The target was a flavin reductase like domain-containing protein from Candidatus Pelagibacteraceae.

Target sequence: MINNFKLALSNYPTGIICIFSKNLKGYYDSIIINSFASVSLKPLLVLWSLDKKSSKFNVFKNSKNHIVVILSGNQKKITKELAFQKDQISKKEFSNILKKSICYFTCSKNKVIKAGDHLTFFLKINKISQIKKNRPLIYYKKKFLIL

Starting minibinder: SDDDDDDGYIAFLLYIFGIFDPDELSEKVYKYAKELKRLQSKNPGISFKKNVSEFVDLLDEFEENKKNKKKQKKIVKEFKRFMKRLKKYIKEKQ

The two are predicted to dock like this:
Amino acid sequence: MINNFKLALSNYPTGIICIFSKNLKGYYDSIIINSFASVSLKPLLVLWSLDKKSSKFNVFKNSKNHIVVILSGNQKKITKELAFQKDQISKKEFSNILKKSICYFTCSKNKVIKAGDHLTFFLKINKISQIKKNRPLIYYKKKFLIL
Amino acid sequence: SDDDDDDGYIAFLLYIFGIFDPDELSEKVYKYAKELKRLQSKNPGISFKKNVSEFVDLLDEFEENKKNKKKQKKIVKEFKRFMKRLKKYIKEKQ
């Protein structure tokens, strides 16, 4: 049943989001997700969900702030690299990813709830930076697409 | 950490890359992707940035040649050679 659920969801197009968290040494951890949604206008809230089995679980569970990045279609290669690597990234590499993105949000945690085998983070948006006209990176029917 | 079989995240990543056509060559690439993730988890003090970038280049080449099975077979051999180089790199860094 789980494989049929994933197959069914592949028929629902999503954007691709990178979540960053800055560690105490000034490096960044990242995770690529598609479990993102808008929630509220007053206050400005978004959500995303994290698998408890993720190797990044403790990093994002314990971090104070999440940086939410809406990826551009021109970031397909770096998105794949971020998805497969475990390495943290430098401030310079992080800044370059943000510069090329459609937009990014600086967020703090508003509420964290247990959602089965996931945690769901409700994030308050503190700052919205740059909104470019680039076409988004899309996940649909098991493909990266540029619309 | 307890990352012993993250089929969900690896499956999600491979869905993103369009590799989940059920054939013999795609199954081999999936096994190499799992092994890359496993080796990174077992070696937390080693940087894999360049290795991951090379692996992604091979994934792109594999997907670009989805209609050419002869070419895909050659690319799977490149994945096998990549895995040998990766294991040598890890041994040198230990």

All structures and effects on binding are a model's predictions, plausible guesses rather than measurements.

## Variant 1

Tyr9Trp + Phe48Leu + Ser53Ala altered three binder residues. Tyr9 had grazed target Ile31, Ile32 and Ala83, the Phe48 backbone had hydrogen-bonded to target Asp87, and Ser53 to target Glu81. The predicted loss was large. The model could not place the binder reliably, and no single substitution could be blamed.

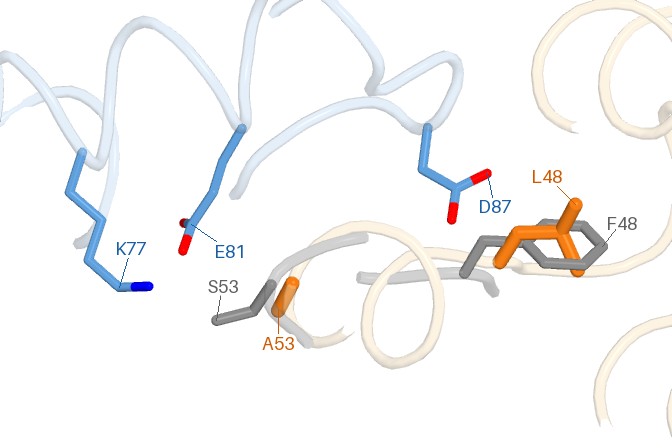
Ser53Ala and Phe48Leu (old side chains gray, new orange) with target Lys77, Glu81 and Asp87 (blue). In every panel, a dashed line is a polar contact in that particular model; the text goes by what most predictions agree on, which may be fewer bonds.

## Variant 2

Phe12Gln + Phe20Met + Leu59Asn replaced residues lying against target Ile33 and Asn34, faintly against Lys142, and against Phe84, respectively. The set was predicted to be neutral. The binder shifted, and Gln12 and Asn59 found no stable partners. New packing, including Met20 on target Lys80 and Phe144, may have compensated.

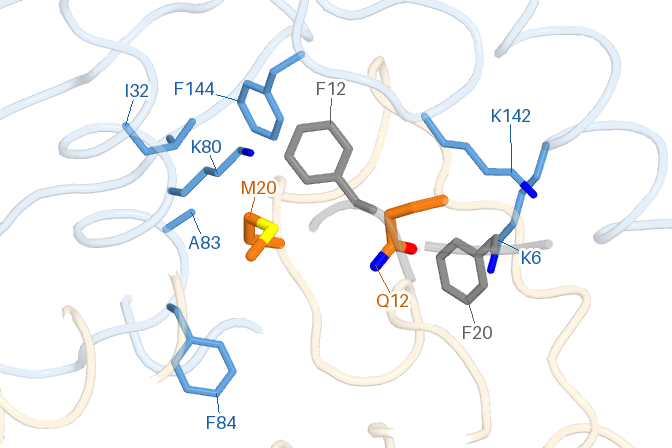
Phe12Gln and Phe20Met with target Ile32, Lys80, Phe84 and Phe144.

## Variant 3

Phe12Arg alone put a charge where the ring had met target Ile33 and Asn34. Predicted binding was essentially unchanged. The binder repositioned, leaving Arg12 brushing target Tyr139. Target Phe84 lost binder Phe17 and Lys37 but gained Ala33, perhaps offsetting the cost.

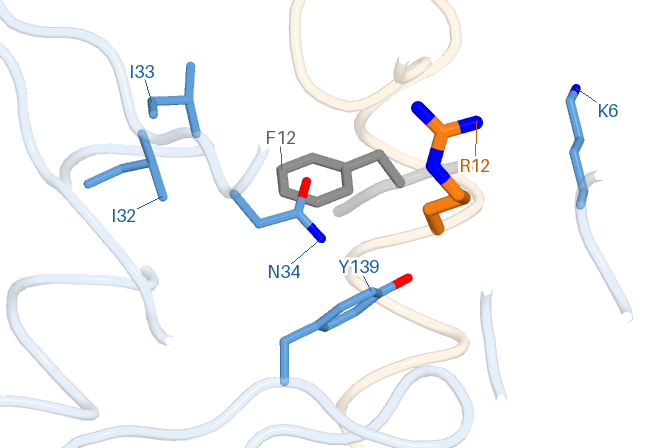
Phe12Arg with target Ile33, Asn34 and Tyr139.

## Variant 4

In Tyr15Lys + Lys37Tyr + Ser47Asn, the old residues had rested on target Tyr139 and Lys142, rested on Phe84, and hydrogen-bonded to Asp87, respectively. The variant came out level in the prediction. Tyr37 spanned target Phe84 and Lys86, and binder Asp6 engaged target Ser55 and Lys86. Looser contacts at position 15 and around target Asp87 possibly cancelled these additions.

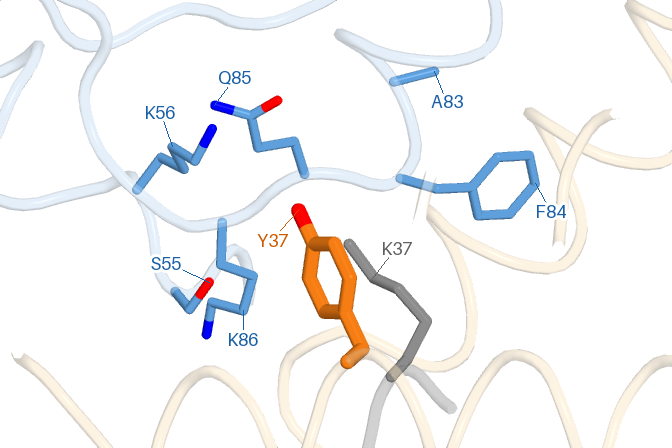
Lys37Tyr with target Phe84, Gln85 and Lys86.

## Variant 5

Asp3Asn + Ala11Leu + Glu63Ala changed peripheral positions, of which only Glu63 had even skimmed the target, at Lys76. It underperformed in silico. No dependable binding arrangement emerged, which the old contacts did not explain.

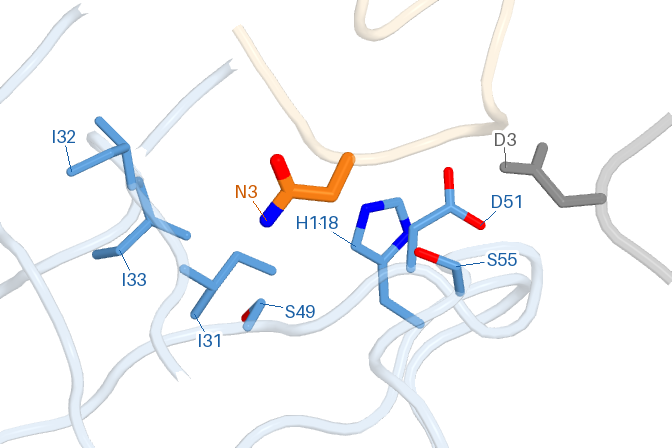
Asp3Asn, overlaid on the parent's pose, with target Ile32, Asp51 and Ser55.

## Variant 6

Ser53Lys replaced the third-helix serine that had hydrogen-bonded to target Glu81. It gave a predicted gain and became the parent sequence. The lysine lay along Glu81 and formed a salt bridge with it, while binder Asp60 added one to target Lys77. A long, positive side chain probably suited this acidic partner better than a short hydroxyl.

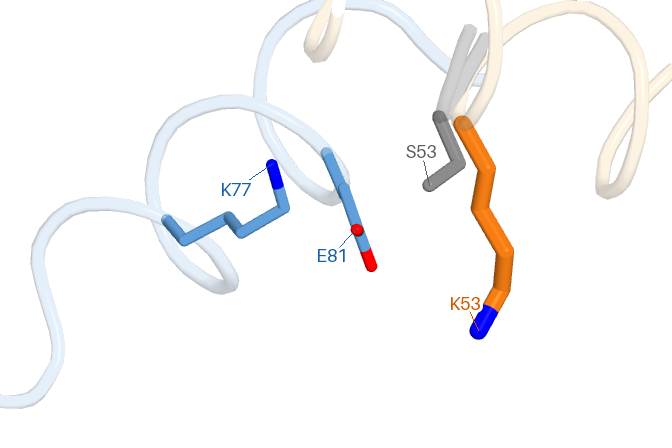
Ser53Lys with target Lys77 and Glu81.

## Variant 7

Phe48Val changed the loop residue whose backbone had bonded to target Asp87. Predicted binding was much weaker. As in the variant carrying Leu48, the binder's placement became uncertain. Valine retains the same backbone groups, so the ring may have been needed to shape the loop.

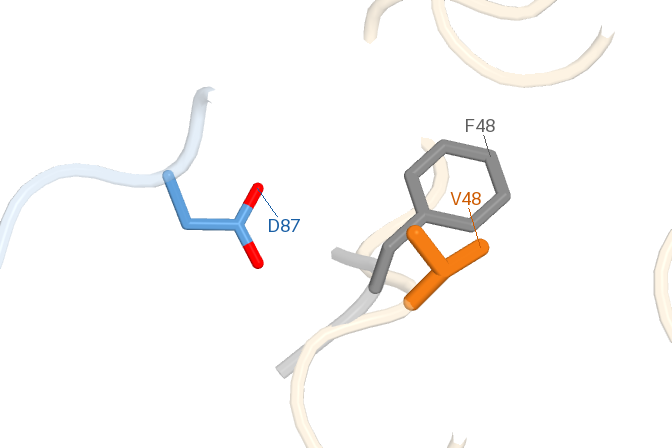
Phe48Val with target Asp87.

## Variant 8

Tyr15Glu + Lys37Phe + Ser41Gly came next. Tyr15 had lain on target Tyr139 and Lys142, Lys37 had touched target Phe84 and bonded to the Ala83 backbone, and Ser41 had grazed target Lys86. The variant came out far ahead in the prediction and became the parent sequence.

Phe37 covered target Phe84 and Lys86, while Glu15 and Gly41 made only glancing contacts. Near the binder's N-terminus, Asp5 formed a backbone hydrogen bond with target Lys53, and Asp6 bonded to target Ser55. Aromatic packing and this extra anchor plausibly helped, but variant 4 had shown similar features without a gain, and no substitution was isolated.

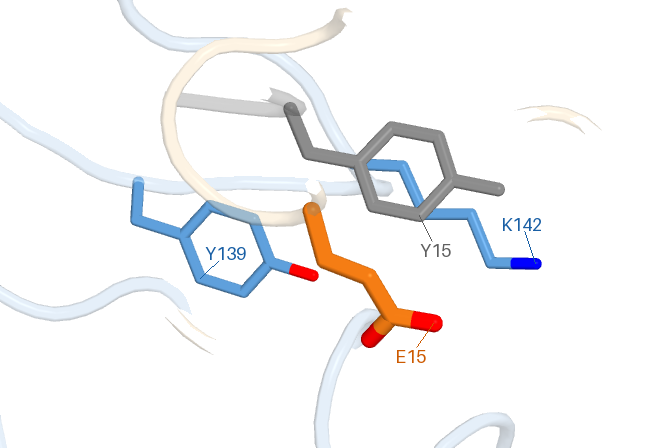
Tyr15Glu with target Tyr139 and Lys142.

## Variant 9

Phe12Arg was retried on the new parent, where the ring still sat on target Ile33 and Asn34. This time it was predicted to be deleterious. Arg12 only skimmed target Asn34, Asp51 and His118, and binder Asp4 and Asp5 lost contacts with target Ser55 and Lys53. Phe12 may have mattered more once it had this N-terminal anchor to support.

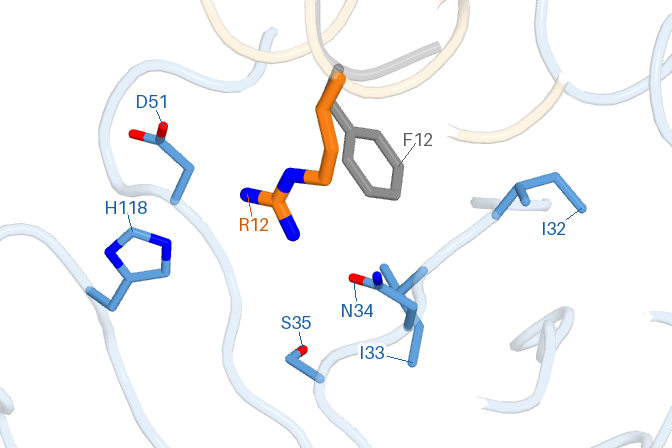
Phe12Arg with target Ile33, Asn34, Asp51 and His118.

## Variant 10

Leu13Ile reshaped a first-helix side chain nestled against target Ala83 and Phe84. The variant came out behind in the prediction. Ile13 kept both partners and added target Ile32, but binder Phe17 lost target Ala83 and Phe144. Branching closer to the backbone probably disturbed the neighboring packing.

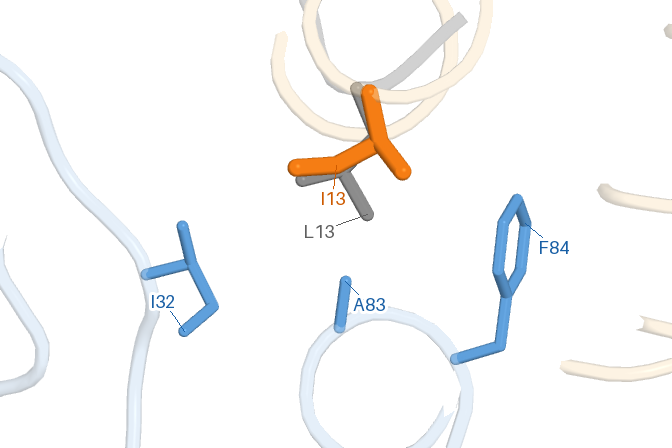
Leu13Ile with target Ile32, Ala83 and Phe84.

## Variant 11

Gln40Phe replaced an amide that had hydrogen-bonded to the backbone of target Phe84 and Lys86 and rested against Gln85 and Lys86. A large predicted loss followed. Phe40 retained only the packing on Lys86, and the N-terminal anchor loosened. The ring's inability to satisfy those backbone groups was the likely cause.

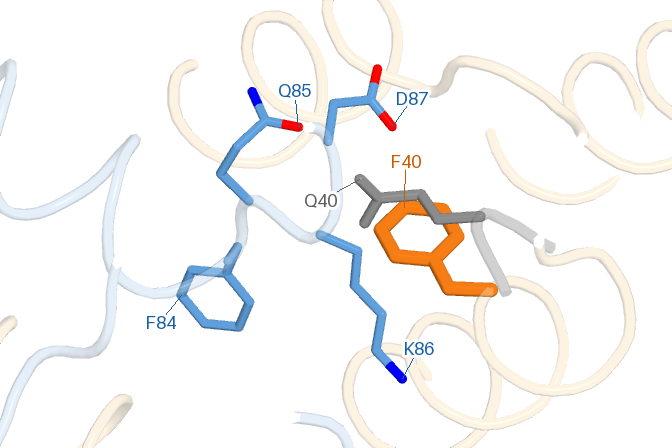
Gln40Phe with target Phe84, Gln85 and Lys86.

## Variant 12

Asp5Gly + Phe12Arg + Phe20Tyr altered the residue bonded to target Lys53, the ring on target Ile33 and Asn34, and a position with no regular partner. It underperformed badly in silico. Arg12 hydrogen-bonded to Asn34, but the binder moved, Gly5 scarcely reached Lys53, and binder Ile16 lost its backbone bond to target Phe144. The drop exceeded that of Phe12Arg alone, suggesting the other substitutions added to it.

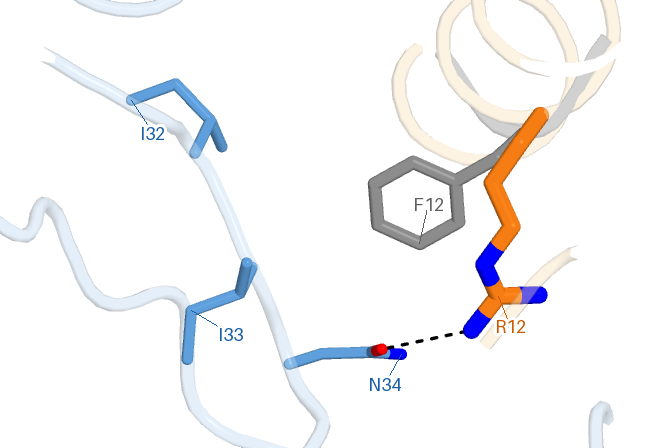
Phe12Arg with target Ile32, Ile33 and Asn34.

## Variant 13

Leu13Pro + Phe17Tyr + Lys49Arg changed two residues packed around target Ala83 and Phe84, plus the lysine that had touched target Asp87 and paired with Glu93. Predicted binding was far weaker. Arg49 preserved the lysine's contacts, but Pro13 and Tyr17 left their patch as the binder shifted. Proline may have distorted the first helix, though it was not tested alone.

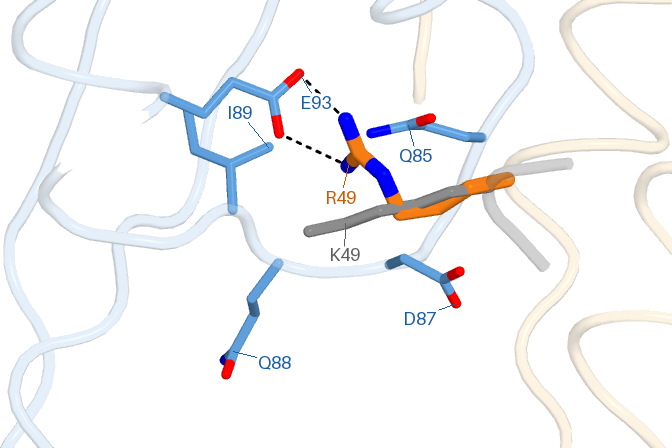
Lys49Arg with target Asp87 and Glu93.

## Variant 14

In Glu15Arg + Ile16Val + Phe37Tyr, Glu15 had brushed target Tyr139 and Lys142, Ile16 had met target Tyr139 and the Phe144 backbone, and Phe37 had covered target Phe84 and Lys86. The result was a predicted loss. Tyr37 kept those partners, and Arg15 and Val16 both packed on Tyr139, with Val16 also reaching the target's own Ile16. The backbone bond to Phe144 disappeared, one possible cause.

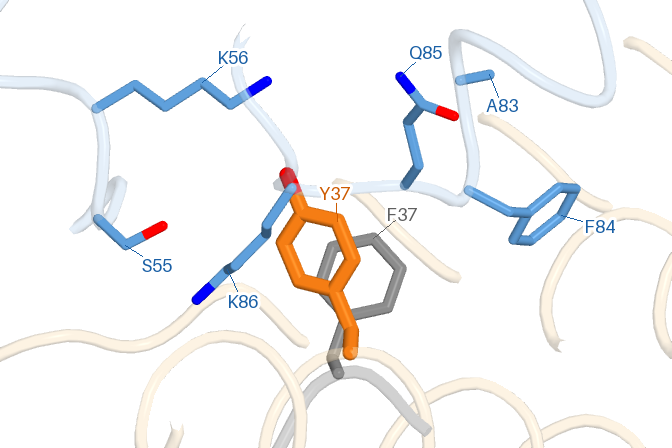
Phe37Tyr with target Phe84 and Lys86.

## Variant 15

Lys49Asn shortened and neutralized the side chain that had lain on target Asp87 and salt-bridged to Glu93. It was predicted to be strongly deleterious. Asn49 hydrogen-bonded to target Gln85 instead, and N-terminal contacts fell away. This acidic site apparently called for both reach and positive charge.

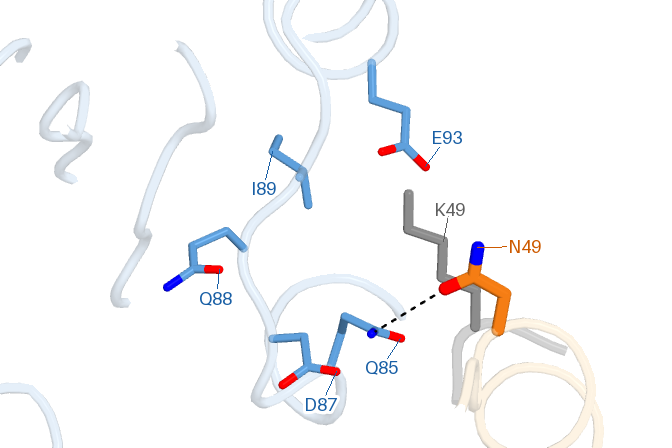
Lys49Asn with target Gln85, Asp87 and Glu93.

## Variant 16

Phe12Val put a small hydrophobic residue in place of the ring on target Ile33 and Asn34. It fell far behind in the prediction. Val12 made no lasting contact, and the binder's N-terminus lost interactions with target Lys53 and Ser55. As with arginine on this parent, removing the ring seemed to unsettle that anchor.

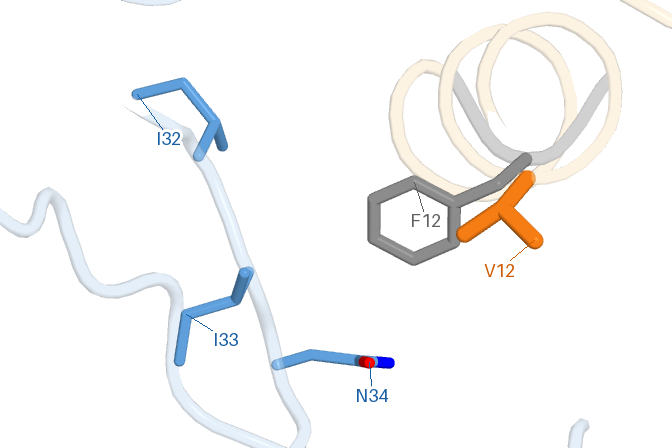
Phe12Val with target Ile32, Ile33 and Asn34.

## Variant 17

Leu13Ser placed a small polar residue where leucine had packed on target Ala83 and Phe84. The predicted loss was large. The binder slid, Ser13 made only faint contacts, and Asp4 and Asp5 lost their hold on target Ser55 and Lys53. Together with the isoleucine result, this suggested that both leucine's bulk and its shape mattered.

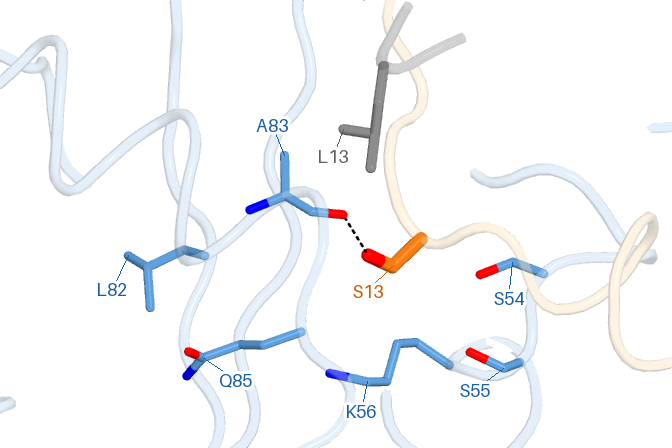
Leu13Ser, with the parent overlaid on the new pose, near target Ser55, Leu82 and Ala83.

## What the predictions favor

The best design carried Tyr15Glu + Lys37Phe + Ser41Gly + Ser53Lys and far outperformed the start in silico, with a confidently modelled interface.

Final sequence: SDDDDDDGYIAFLLEIFGIFDPDELSEKVYKYAKELFRLQGKNPGISFKKNVKEFVDLLDEFEENKKNKKKQKKIVKEFKRFMKRLKKYIKEKQ

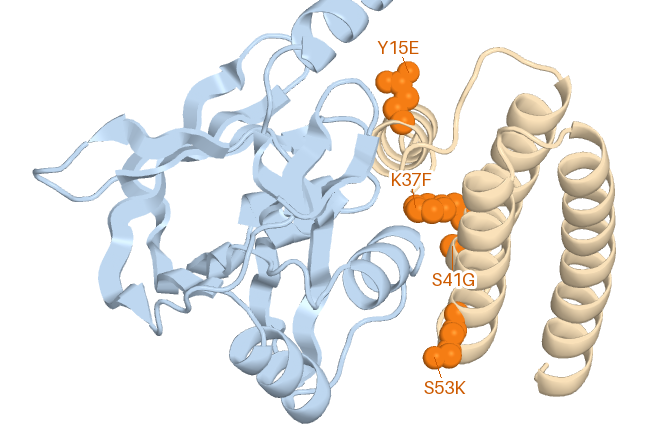
The final complex, with the target pale blue, the binder pale orange and substituted side chains as orange spheres.

The predictions favor hydrophobic cover around target Phe84, supplied here by binder residues including Leu13, Phe17, Phe37, Val52 and Leu59. They also favor Phe12 against target Ile33 and Asn34, and phenylalanine at binder position 48.

Around this core, the preferred polar residues were Gln40 for the target's Phe84 and Lys86 backbone, and long, positive side chains at 49 and 53 facing target Glu93 and Glu81, although Lys53 kept only its packing in the final model. Binder Asp57 and Asp60 complemented target Lys77 and Lys80. Binder Asp4 to Asp6 held the target's Lys53 to Ser55 loop, a grip that loosened in many weaker variants.

The predictions argue against valine or arginine at 12 in this design, isoleucine or serine at 13, phenylalanine at 40, valine at 48, and a short, neutral residue at 49.